Q: The target is an Spx/MgsR family RNA polymerase-binding regulatory protein from Sphingobacteriaceae.

Target sequence: MKAKIFGIPNCNSVKKARTWLKDNNIEEDFHDFKKMGIDREHLKKWTAEFGWESVLNRKGTTWRNLDQTVKDKVVDEDSAINLMLENTSAIKRPVVESKKGNTIGYDESIFETTYL

Starting antibody Fv, numbered sequentially along each chain: VH: EVKLHQSGAELVNPGASVKISCKAPGYDDDDQRVEWVKQRPGHGLEWIGEIDLDDGKTNYNEKFKDKATFTADTSSNTAYMQLSSLTSDDSAVYYCAKIRDDYWGQGTTVTVSS VL: DIELTQSPSSMYASLGERVTITCKASQDINNRLNWFQQKPGKSPKTLIYHADKLVDGVPSRFSGSGSGQDYSLIISSLEFEDMGIYYCLQDKKLPWTFGGGTKLELK

A model of the two together, with the target as the first chain:
Amino acid sequence: MKAKIFGIPNCNSVKKARTWLKDNNIEEDFHDFKKMGIDREHLKKWTAEFGWESVLNRKGTTWRNLDQTVKDKVVDEDSAINLMLENTSAIKRPVVESKKGNTIGYDESIFETTYL
Amino acid sequence: EVKLHQSGAELVNPGASVKISCKAPGYDDDDQRVEWVKQRPGHGLEWIGEIDLDDGKTNYNEKFKDKATFTADTSSNTAYMQLSSLTSDDSAVYYCAKIRDDYWGQGTTVTVSS
Amino acid sequence: DIELTQSPSSMYASLGERVTITCKASQDINNRLNWFQQKPGKSPKTLIYHADKLVDGVPSRFSGSGSGQDYSLIISSLEFEDMGIYYCLQDKKLPWTFGGGTKLELK
Repeated sequence: MKAKIFGIPNCNSVKKARTWLKDNNIEEDFHDFKKMGIDREHLKKWTAEFGWESVLNRKGTTWRNLDQTVKDKVVDEDSAINLMLENTSAIKRPVVESKKGNTIGYDESIFETTYL
Repeated sequence: EVKLHQSGAELVNPGASVKISCKAPGYDDDDQRVEWVKQRPGHGLEWIGEIDLDDGKTNYNEKFKDKATFTADTSSNTAYMQLSSLTSDDSAVYYCAKIRDDYWGQGTTVTVSS
Repeated sequence: DIELTQSPSSMYASLGERVTITCKASQDINNRLNWFQQKPGKSPKTLIYHADKLVDGVPSRFSGSGSGQDYSLIISSLEFEDMGIYYCLQDKKLPWTFGGGTKLELK
């Protein structure tokens, strides 16, 4: 099995996920949001599967520091996707894709259930 | 109480350089931009610039672009600021901060001898 | 650069007094204003962000107000531990700039 993992490599949750995949002999291909950005098609797929409220991180520093007028415009999937295209640090990470399933965020028991 | 740990005080000669380190404890799942701030008695606070610990991108206050150089070691969550061609005007307390997260380092006093 | 003008530069106040410190920006900063407190020998501490939002753990006697170019920090009832220097900072436009500071001393 091969996984695609999206995030920022220095992030603790991403490090934990990559370590877990390595320890379980799962080959991974890493996508760095800060260096490579993200396209609308990936965000549409993730928001359709998880809901935009789950994909957009509104509890972090990136969201806190956005202008209130920008935050007020985020009311649906399309507006959330537009914000995340402009602000990839607001995307919940990691996102992991594989033929066994997709996950958002790192949770060891969800990883075990999904990928083992 | 200190969320960012800075290197110790420096006493240096005019014309020399100094490199100040700023280590964050553990990475969180959010913005990792670190600000550098100068404080001289009678001159208040001045924003020197910032570096993003995730990708090393920098923004400098134009006033300081020929004085300060930022680098980062992303694997250790450590930011560095080098100050060059030191003069007495560079004698100050220098802070690193994650202002967007309300964290400040303890400050590093640089004294340039006359 | 956006200039921030703080007033007053220093003041004396009594315990229990309502204290107001002002910060005027040279242009509209759309509530992108922060307030910091610095006690002698200590690092600055953030009190208020986005003009009127209180940082967690900051006492409720602190508040911020204003819009556009004109902003205020208010201490509703001064306490002894509130002595120190207060700074405003705009984060609307690079380079970020600080006000000149306000030294608050016990009368």

A: The structures and effects discussed here are all model predictions, untested by experiment.

Q: Is binding preserved with heavy-chain Q32N?

A: Preserved and improved, by prediction. Q32 in CDR-H1 has no steady target contact, and the shorter asparagine only grazes target N10. Heavy-chain Y27 and R100 gain backbone hydrogen bonds to target N12 and R64, while heavy-chain D30 and D31 lose some contact, so the benefit may come from how the loop settles. This mutant becomes the running best.

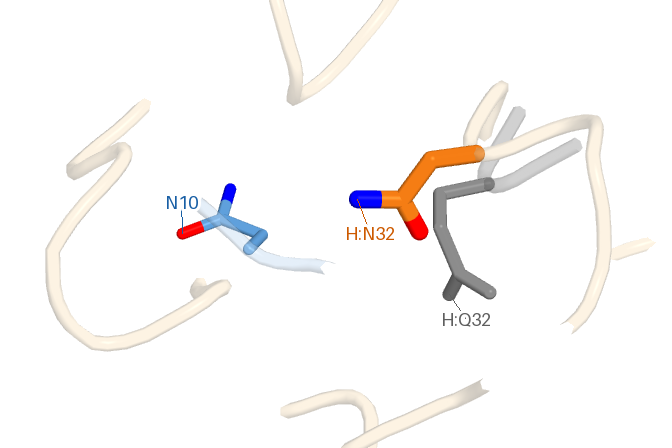
Heavy-chain Q32N beside target N10, with the old side chain gray, the new one orange and target residues blue. Dashes in these pictures mark polar contacts in a single prediction; some don't hold up in repeat predictions, and the text doesn't count them.

Q: How is binding affected by heavy-chain D54L with light-chain K92H?

A: Very negatively, in the prediction. No reliable bound arrangement emerges. D54 in CDR-H2 lies against target I8 and K34, whereas K92 in CDR-L3 has no steady contact. Removing an acid beside a lysine is the likelier cause, though the pair cannot be separated.

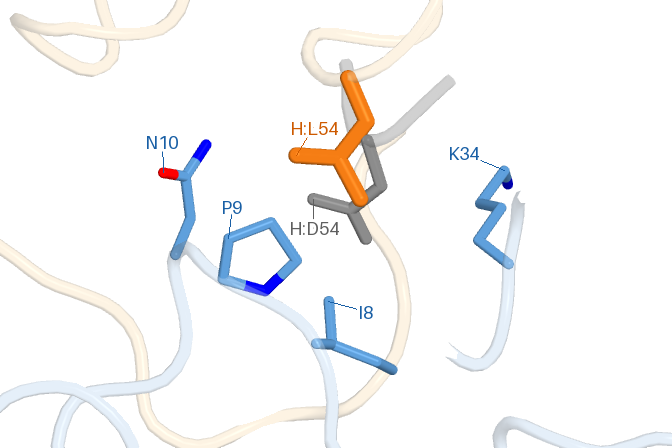
Heavy-chain D54L with target I8, P9, N10 and K34.

Q: Will heavy-chain D102L let the binder engage the target more strongly?

A: No, it is expected to bind about as strongly. This CDR-H3 residue gives up a salt bridge with target R64, which leucine hardly reaches. Gains elsewhere, including a salt bridge from heavy-chain D54 to target K34, may offset that. The charge at 102 seems dispensable, but the change is not kept.

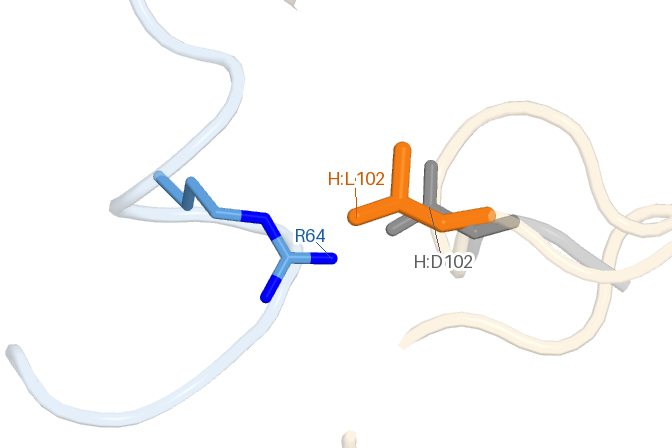
Heavy-chain D102L beside target R64.

Q: In which direction does heavy-chain I99W shift affinity?

A: Sharply downward, by prediction, with no dependable placement on the target. I99 in CDR-H3 only brushes target R64, so lost contact explains little. The bulky tryptophan may disturb the loop's own packing.

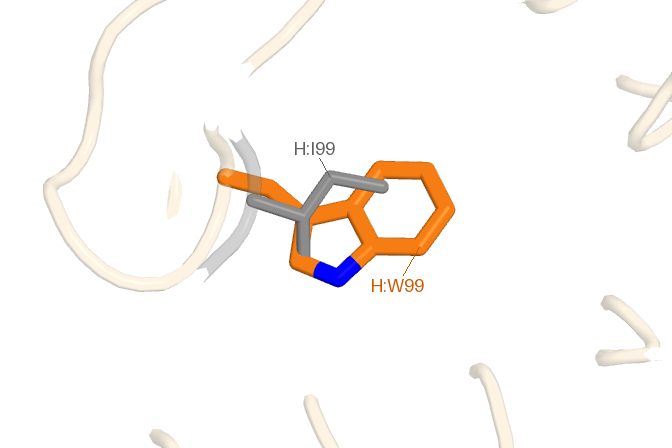
Heavy-chain I99W laid onto the earlier design's pose, with no target residue close enough to draw.

Q: Is binding impaired by heavy-chain Y27V with heavy-chain D102F?

A: Not at all; predicted binding is enhanced. Y27 in CDR-H1 rests on target N10 and C11 and bonds backbone to backbone with N12, while valine just skims N12. F102 replaces the salt bridge with packing against target R64, and a flat aromatic ring generally suits arginine's flat guanidinium group. This mutant alone cannot divide the credit. Both changes join Q32N in the running best.

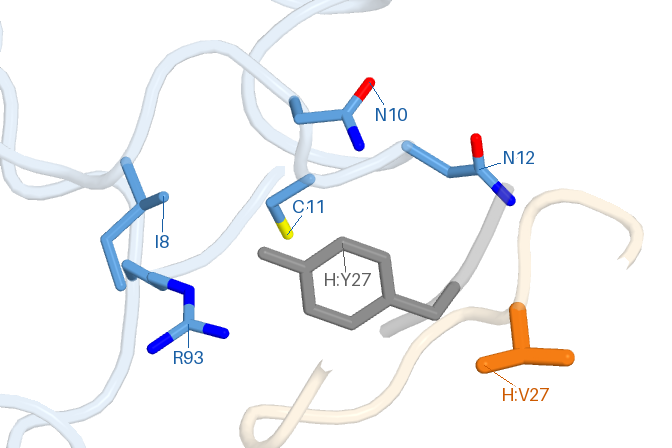
Heavy-chain Y27V with target I8, N10, C11, N12 and R93.

Q: Is heavy-chain D101N a gain or a loss?

A: A predicted gain. D101 in CDR-H3 hydrogen-bonds to and packs against target T61, and forms a salt bridge with target R64. Asparagine keeps only the hydrogen bond, but heavy-chain V27 and D28 gain hydrogen bonds to target N12, as contacts with target S13 and R93 fade. A neutral amide may let this acid-rich binder seat better. The change is carried forward.

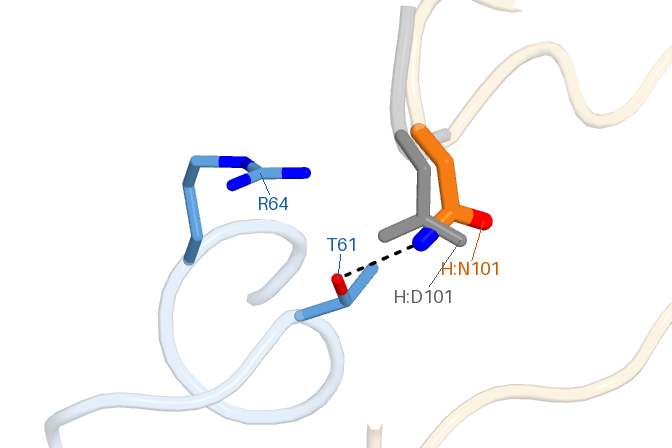
Heavy-chain D101N with target T61 and R64.

Q: Does binding survive light-chain K92R?

A: Yes, it is essentially preserved in the model. The lysine has no steady contact, while arginine reaches target D67 for a salt bridge. Light-chain R32 already pairs with that aspartate, so a second partner may add little. The running best keeps K92.

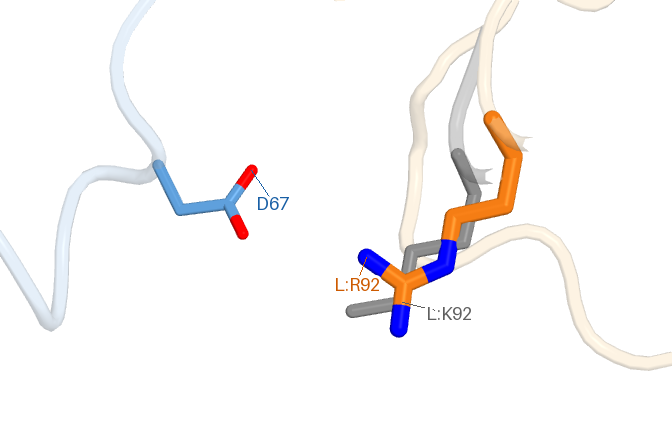
Light-chain K92R beside target D67.

Q: What does heavy-chain D30I do to binding?

A: It is predicted to weaken it greatly. D30 in CDR-H1 lies against target G60 and T62, hydrogen-bonding to the backbone of T61 and T62 and to the T62 side chain. Aspartate is well suited to capping exposed backbone amides at the start of a helix. Isoleucine touches target N57, T62, S89, A90 and R93, but this broader packing apparently cannot replace those bonds.

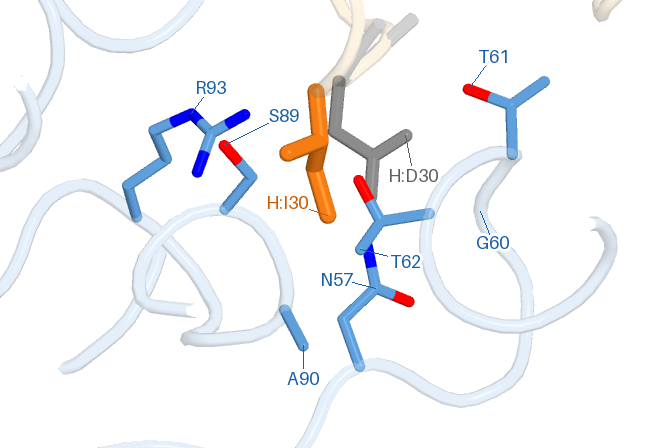
Heavy-chain D30I among target N57, G60, T61, T62, S89, A90 and R93.

Q: Will light-chain R32L with light-chain H50M tighten binding?

A: No, the model has it binding much less strongly. R32 in CDR-L1 packs against target N65, hydrogen-bonds to its backbone and side chain, and forms a salt bridge with target D67. Leucine retains only a glancing contact with N65. In CDR-L2, H50 rests on N65, whereas methionine moves onto target R64. Losing the polar network probably hurts, although either change could contribute.

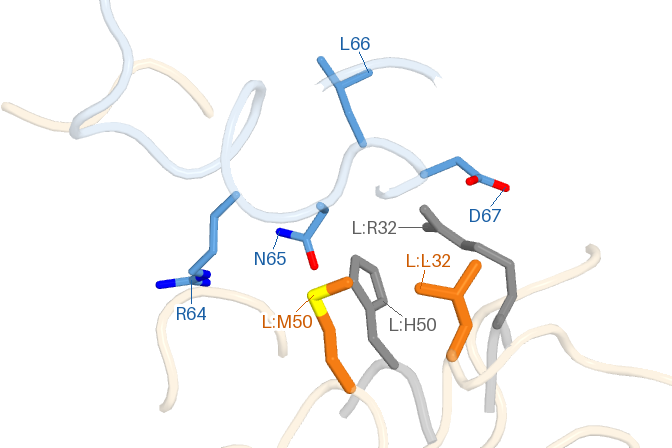
Light-chain R32L and H50M with target R64, N65, L66 and D67.

Q: Which way does affinity move with heavy-chain D28N and light-chain N30S?

A: Downward; affinity likely drops. In CDR-H1, D28's hydrogen bond to target N12 becomes simple packing, and heavy-chain V27 and D29 lose bonds to target N12 and T61. Light-chain N30 only skirts target D67 and T69, and serine has no steady contact. That points tentatively to the heavy-chain change.

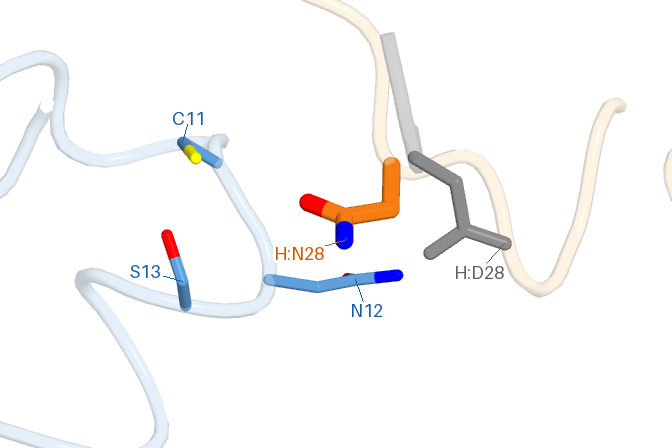
Heavy-chain D28N with target C11, N12 and S13.

Q: Does heavy-chain D29E impair binding?

A: Yes, by prediction. D29 in CDR-H1 nestles against target T61, hydrogen-bonding to its backbone and side chain. Glutamate instead makes only a backbone hydrogen bond to target R93, and the loop's bonds to target N12 disappear. The charge is the same, so the extra length is the likely problem.

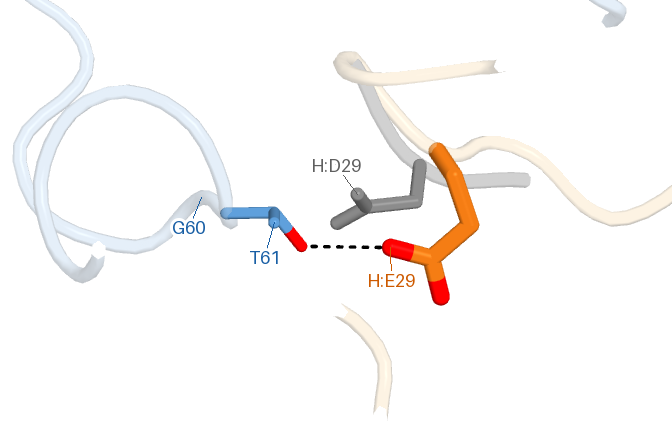
Heavy-chain D29E with target G60 and T61.

Q: Would you call heavy-chain N101L a gain or a loss?

A: A large predicted loss. Leucine cannot make asparagine's hydrogen bond to target T61 and has no steady contact at all. Heavy-chain V27 and D28 also let go of target N12. Both aspartate and asparagine bond to T61, so this position seems to need a small polar group, preferably uncharged.

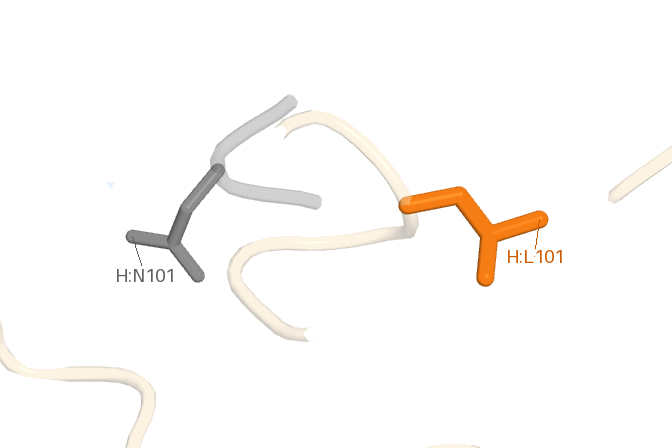
Heavy-chain N101L, with the old binder laid onto the new pose and no target residue close enough to draw.

Q: Is binding maintained with heavy-chain F102L?

A: No, predicted binding is reduced. Leucine still packs against target R64, but lacks the ring's broad face, and the CDR-H1 bonds to target N12 are lost. Since leucine earlier only matched aspartate here, phenylalanine probably contributes to the gain seen when it arrives with Y27V.

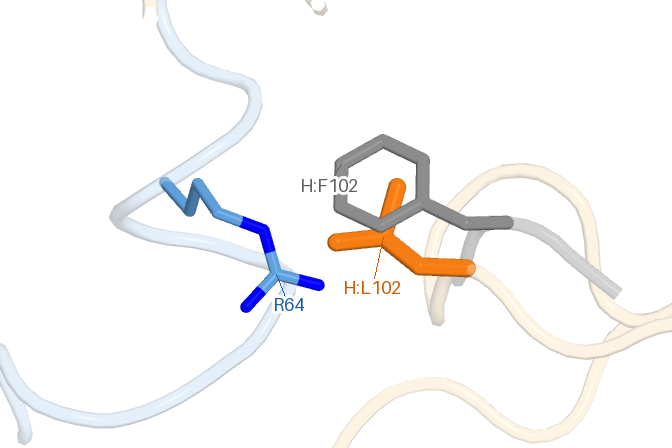
Heavy-chain F102L beside target R64.

Q: How does binding respond to heavy-chain D52Y with heavy-chain D55Y?

A: Very poorly in the model, which finds no convincing complex. In CDR-H2, D52 forms a salt bridge with target K34 and D55 lies against it. Two tyrosines remove negative charge and add bulk around that lysine. Either effect, at either position, could be responsible.

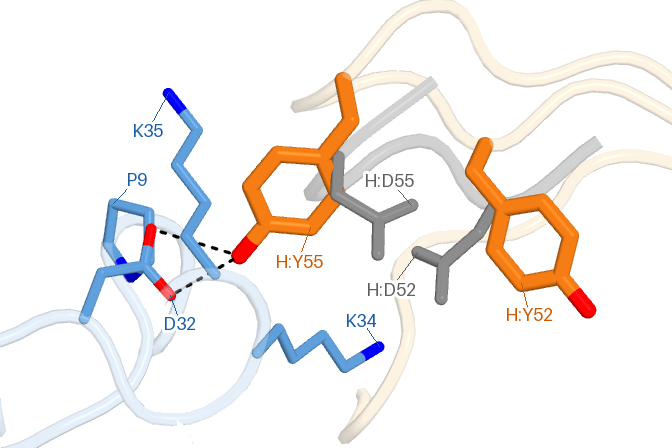
Heavy-chain D55Y and D52Y with target P9, D32, K34 and K35.

Q: Will light-chain R32Y strengthen the interaction?

A: No, it is expected to be much weaker. Tyrosine keeps the hydrogen bond to the backbone of target N65, but loses the other N65 contacts and the salt bridge with target D67. Light-chain H50 also leaves N65, and a new bond from light-chain N30 to D67 does not appear to compensate. As a lone change, it suggests that arginine's charge and multiple hydrogen-bond donors matter.

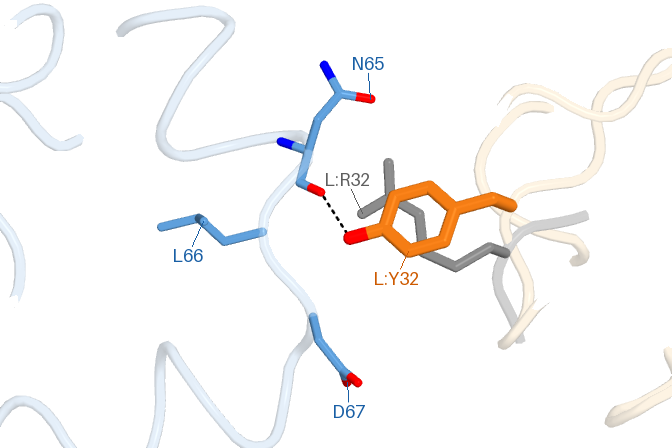
Light-chain R32Y with target N65, L66 and D67.

Q: Where does affinity go with heavy-chain N32Q and heavy-chain N101D?

A: Far downward, by prediction. Both changes restore starting residues. Position 32 grazes target N10 either way, and D101 regains its packing on target T61 and salt bridge with R64. However, heavy-chain V27 and D28 lose hydrogen bonds to target N12. The result agrees with the earlier gain from each asparagine, and an extra salt bridge evidently need not help.

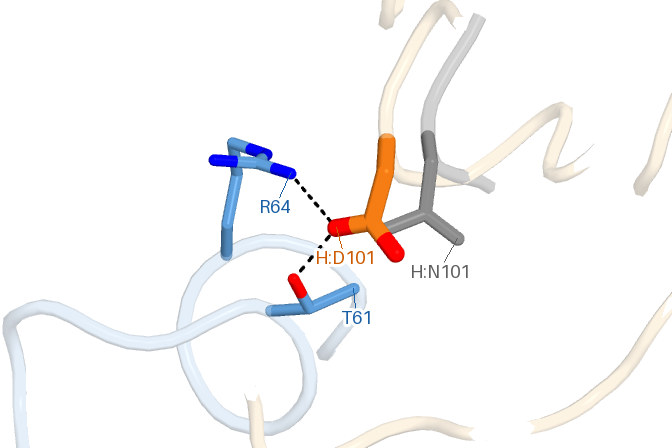
Heavy-chain N101D with target T61 and R64.

Q: Is binding harmed by heavy-chain D28T with heavy-chain F102L?

A: Yes, severely in the prediction. Threonine makes only slight contact with target N12, where aspartate forms a hydrogen bond, while leucine still packs against target R64. Light-chain R32 also loses a hydrogen bond to target N65. F102L alone costs less, so D28T probably adds to the loss.

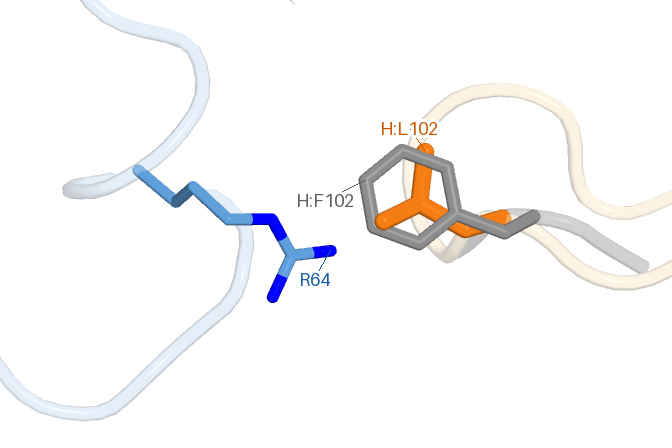
Heavy-chain F102L beside target R64.

Q: Does heavy-chain R100T come out as a gain or a loss?

A: A loss, in the model. Like arginine, threonine at this CDR-H3 position makes a backbone hydrogen bond to target R64 and packs against N65, so local contacts do not explain it. Heavy-chain V27 loses its bonds to target N12, hinting at a shift in how the binder sits.

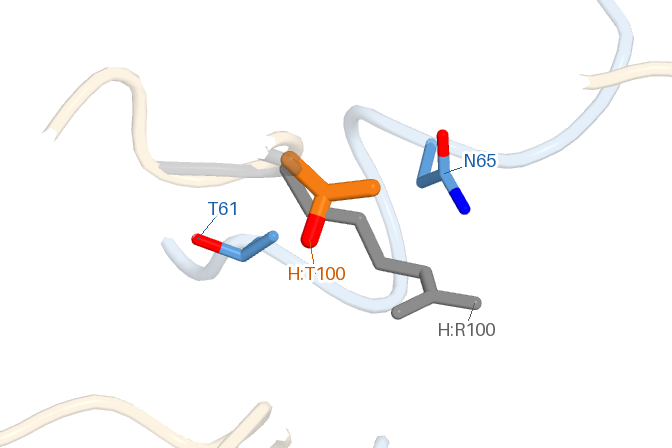
Heavy-chain R100T with target T61 and N65.

Q: Which design is best overall?

A: The one with heavy-chain Y27V, Q32N, D101N and D102F and an unchanged light chain. It is predicted to bind far better than the start, with a confidently modelled interface.

Final sequence: VH: EVKLHQSGAELVNPGASVKISCKAPGVDDDDNRVEWVKQRPGHGLEWIGEIDLDDGKTNYNEKFKDKATFTADTSSNTAYMQLSSLTSDDSAVYYCAKIRNFYWGQGTTVTVSS VL: DIELTQSPSSMYASLGERVTITCKASQDINNRLNWFQQKPGKSPKTLIYHADKLVDGVPSRFSGSGSGQDYSLIISSLEFEDMGIYYCLQDKKLPWTFGGGTKLELK

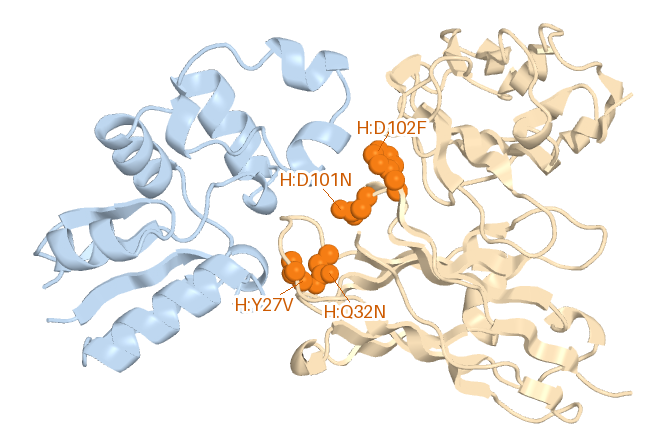
The final complex, with the target pale blue, the binder pale orange and side chains that differ from the start as orange spheres.

Q: What does this target want from a binder?

A: The predictions favor short, precisely placed polar side chains. Heavy-chain D29, D30 and N101 hold the target's T61 and T62 region, while heavy-chain D28 and the V27 backbone hold target N12, a contact that many weaker mutants lose in part or entirely. Target K34 appears to want the aspartates at heavy-chain 52, 54 and 55. Target N65 and D67 favor arginine at light-chain 32, and target R64 favors phenylalanine at heavy-chain 102. Heavy-chain N32 and R100 are also preferred, perhaps for indirect reasons.

The predictions argue against replacing these hydrogen-bonding residues with hydrophobic ones, lengthening heavy-chain D29, or adding bulk at heavy-chain 99 or around target K34. Extra salt bridges to target R64 or D67 bring no predicted benefit.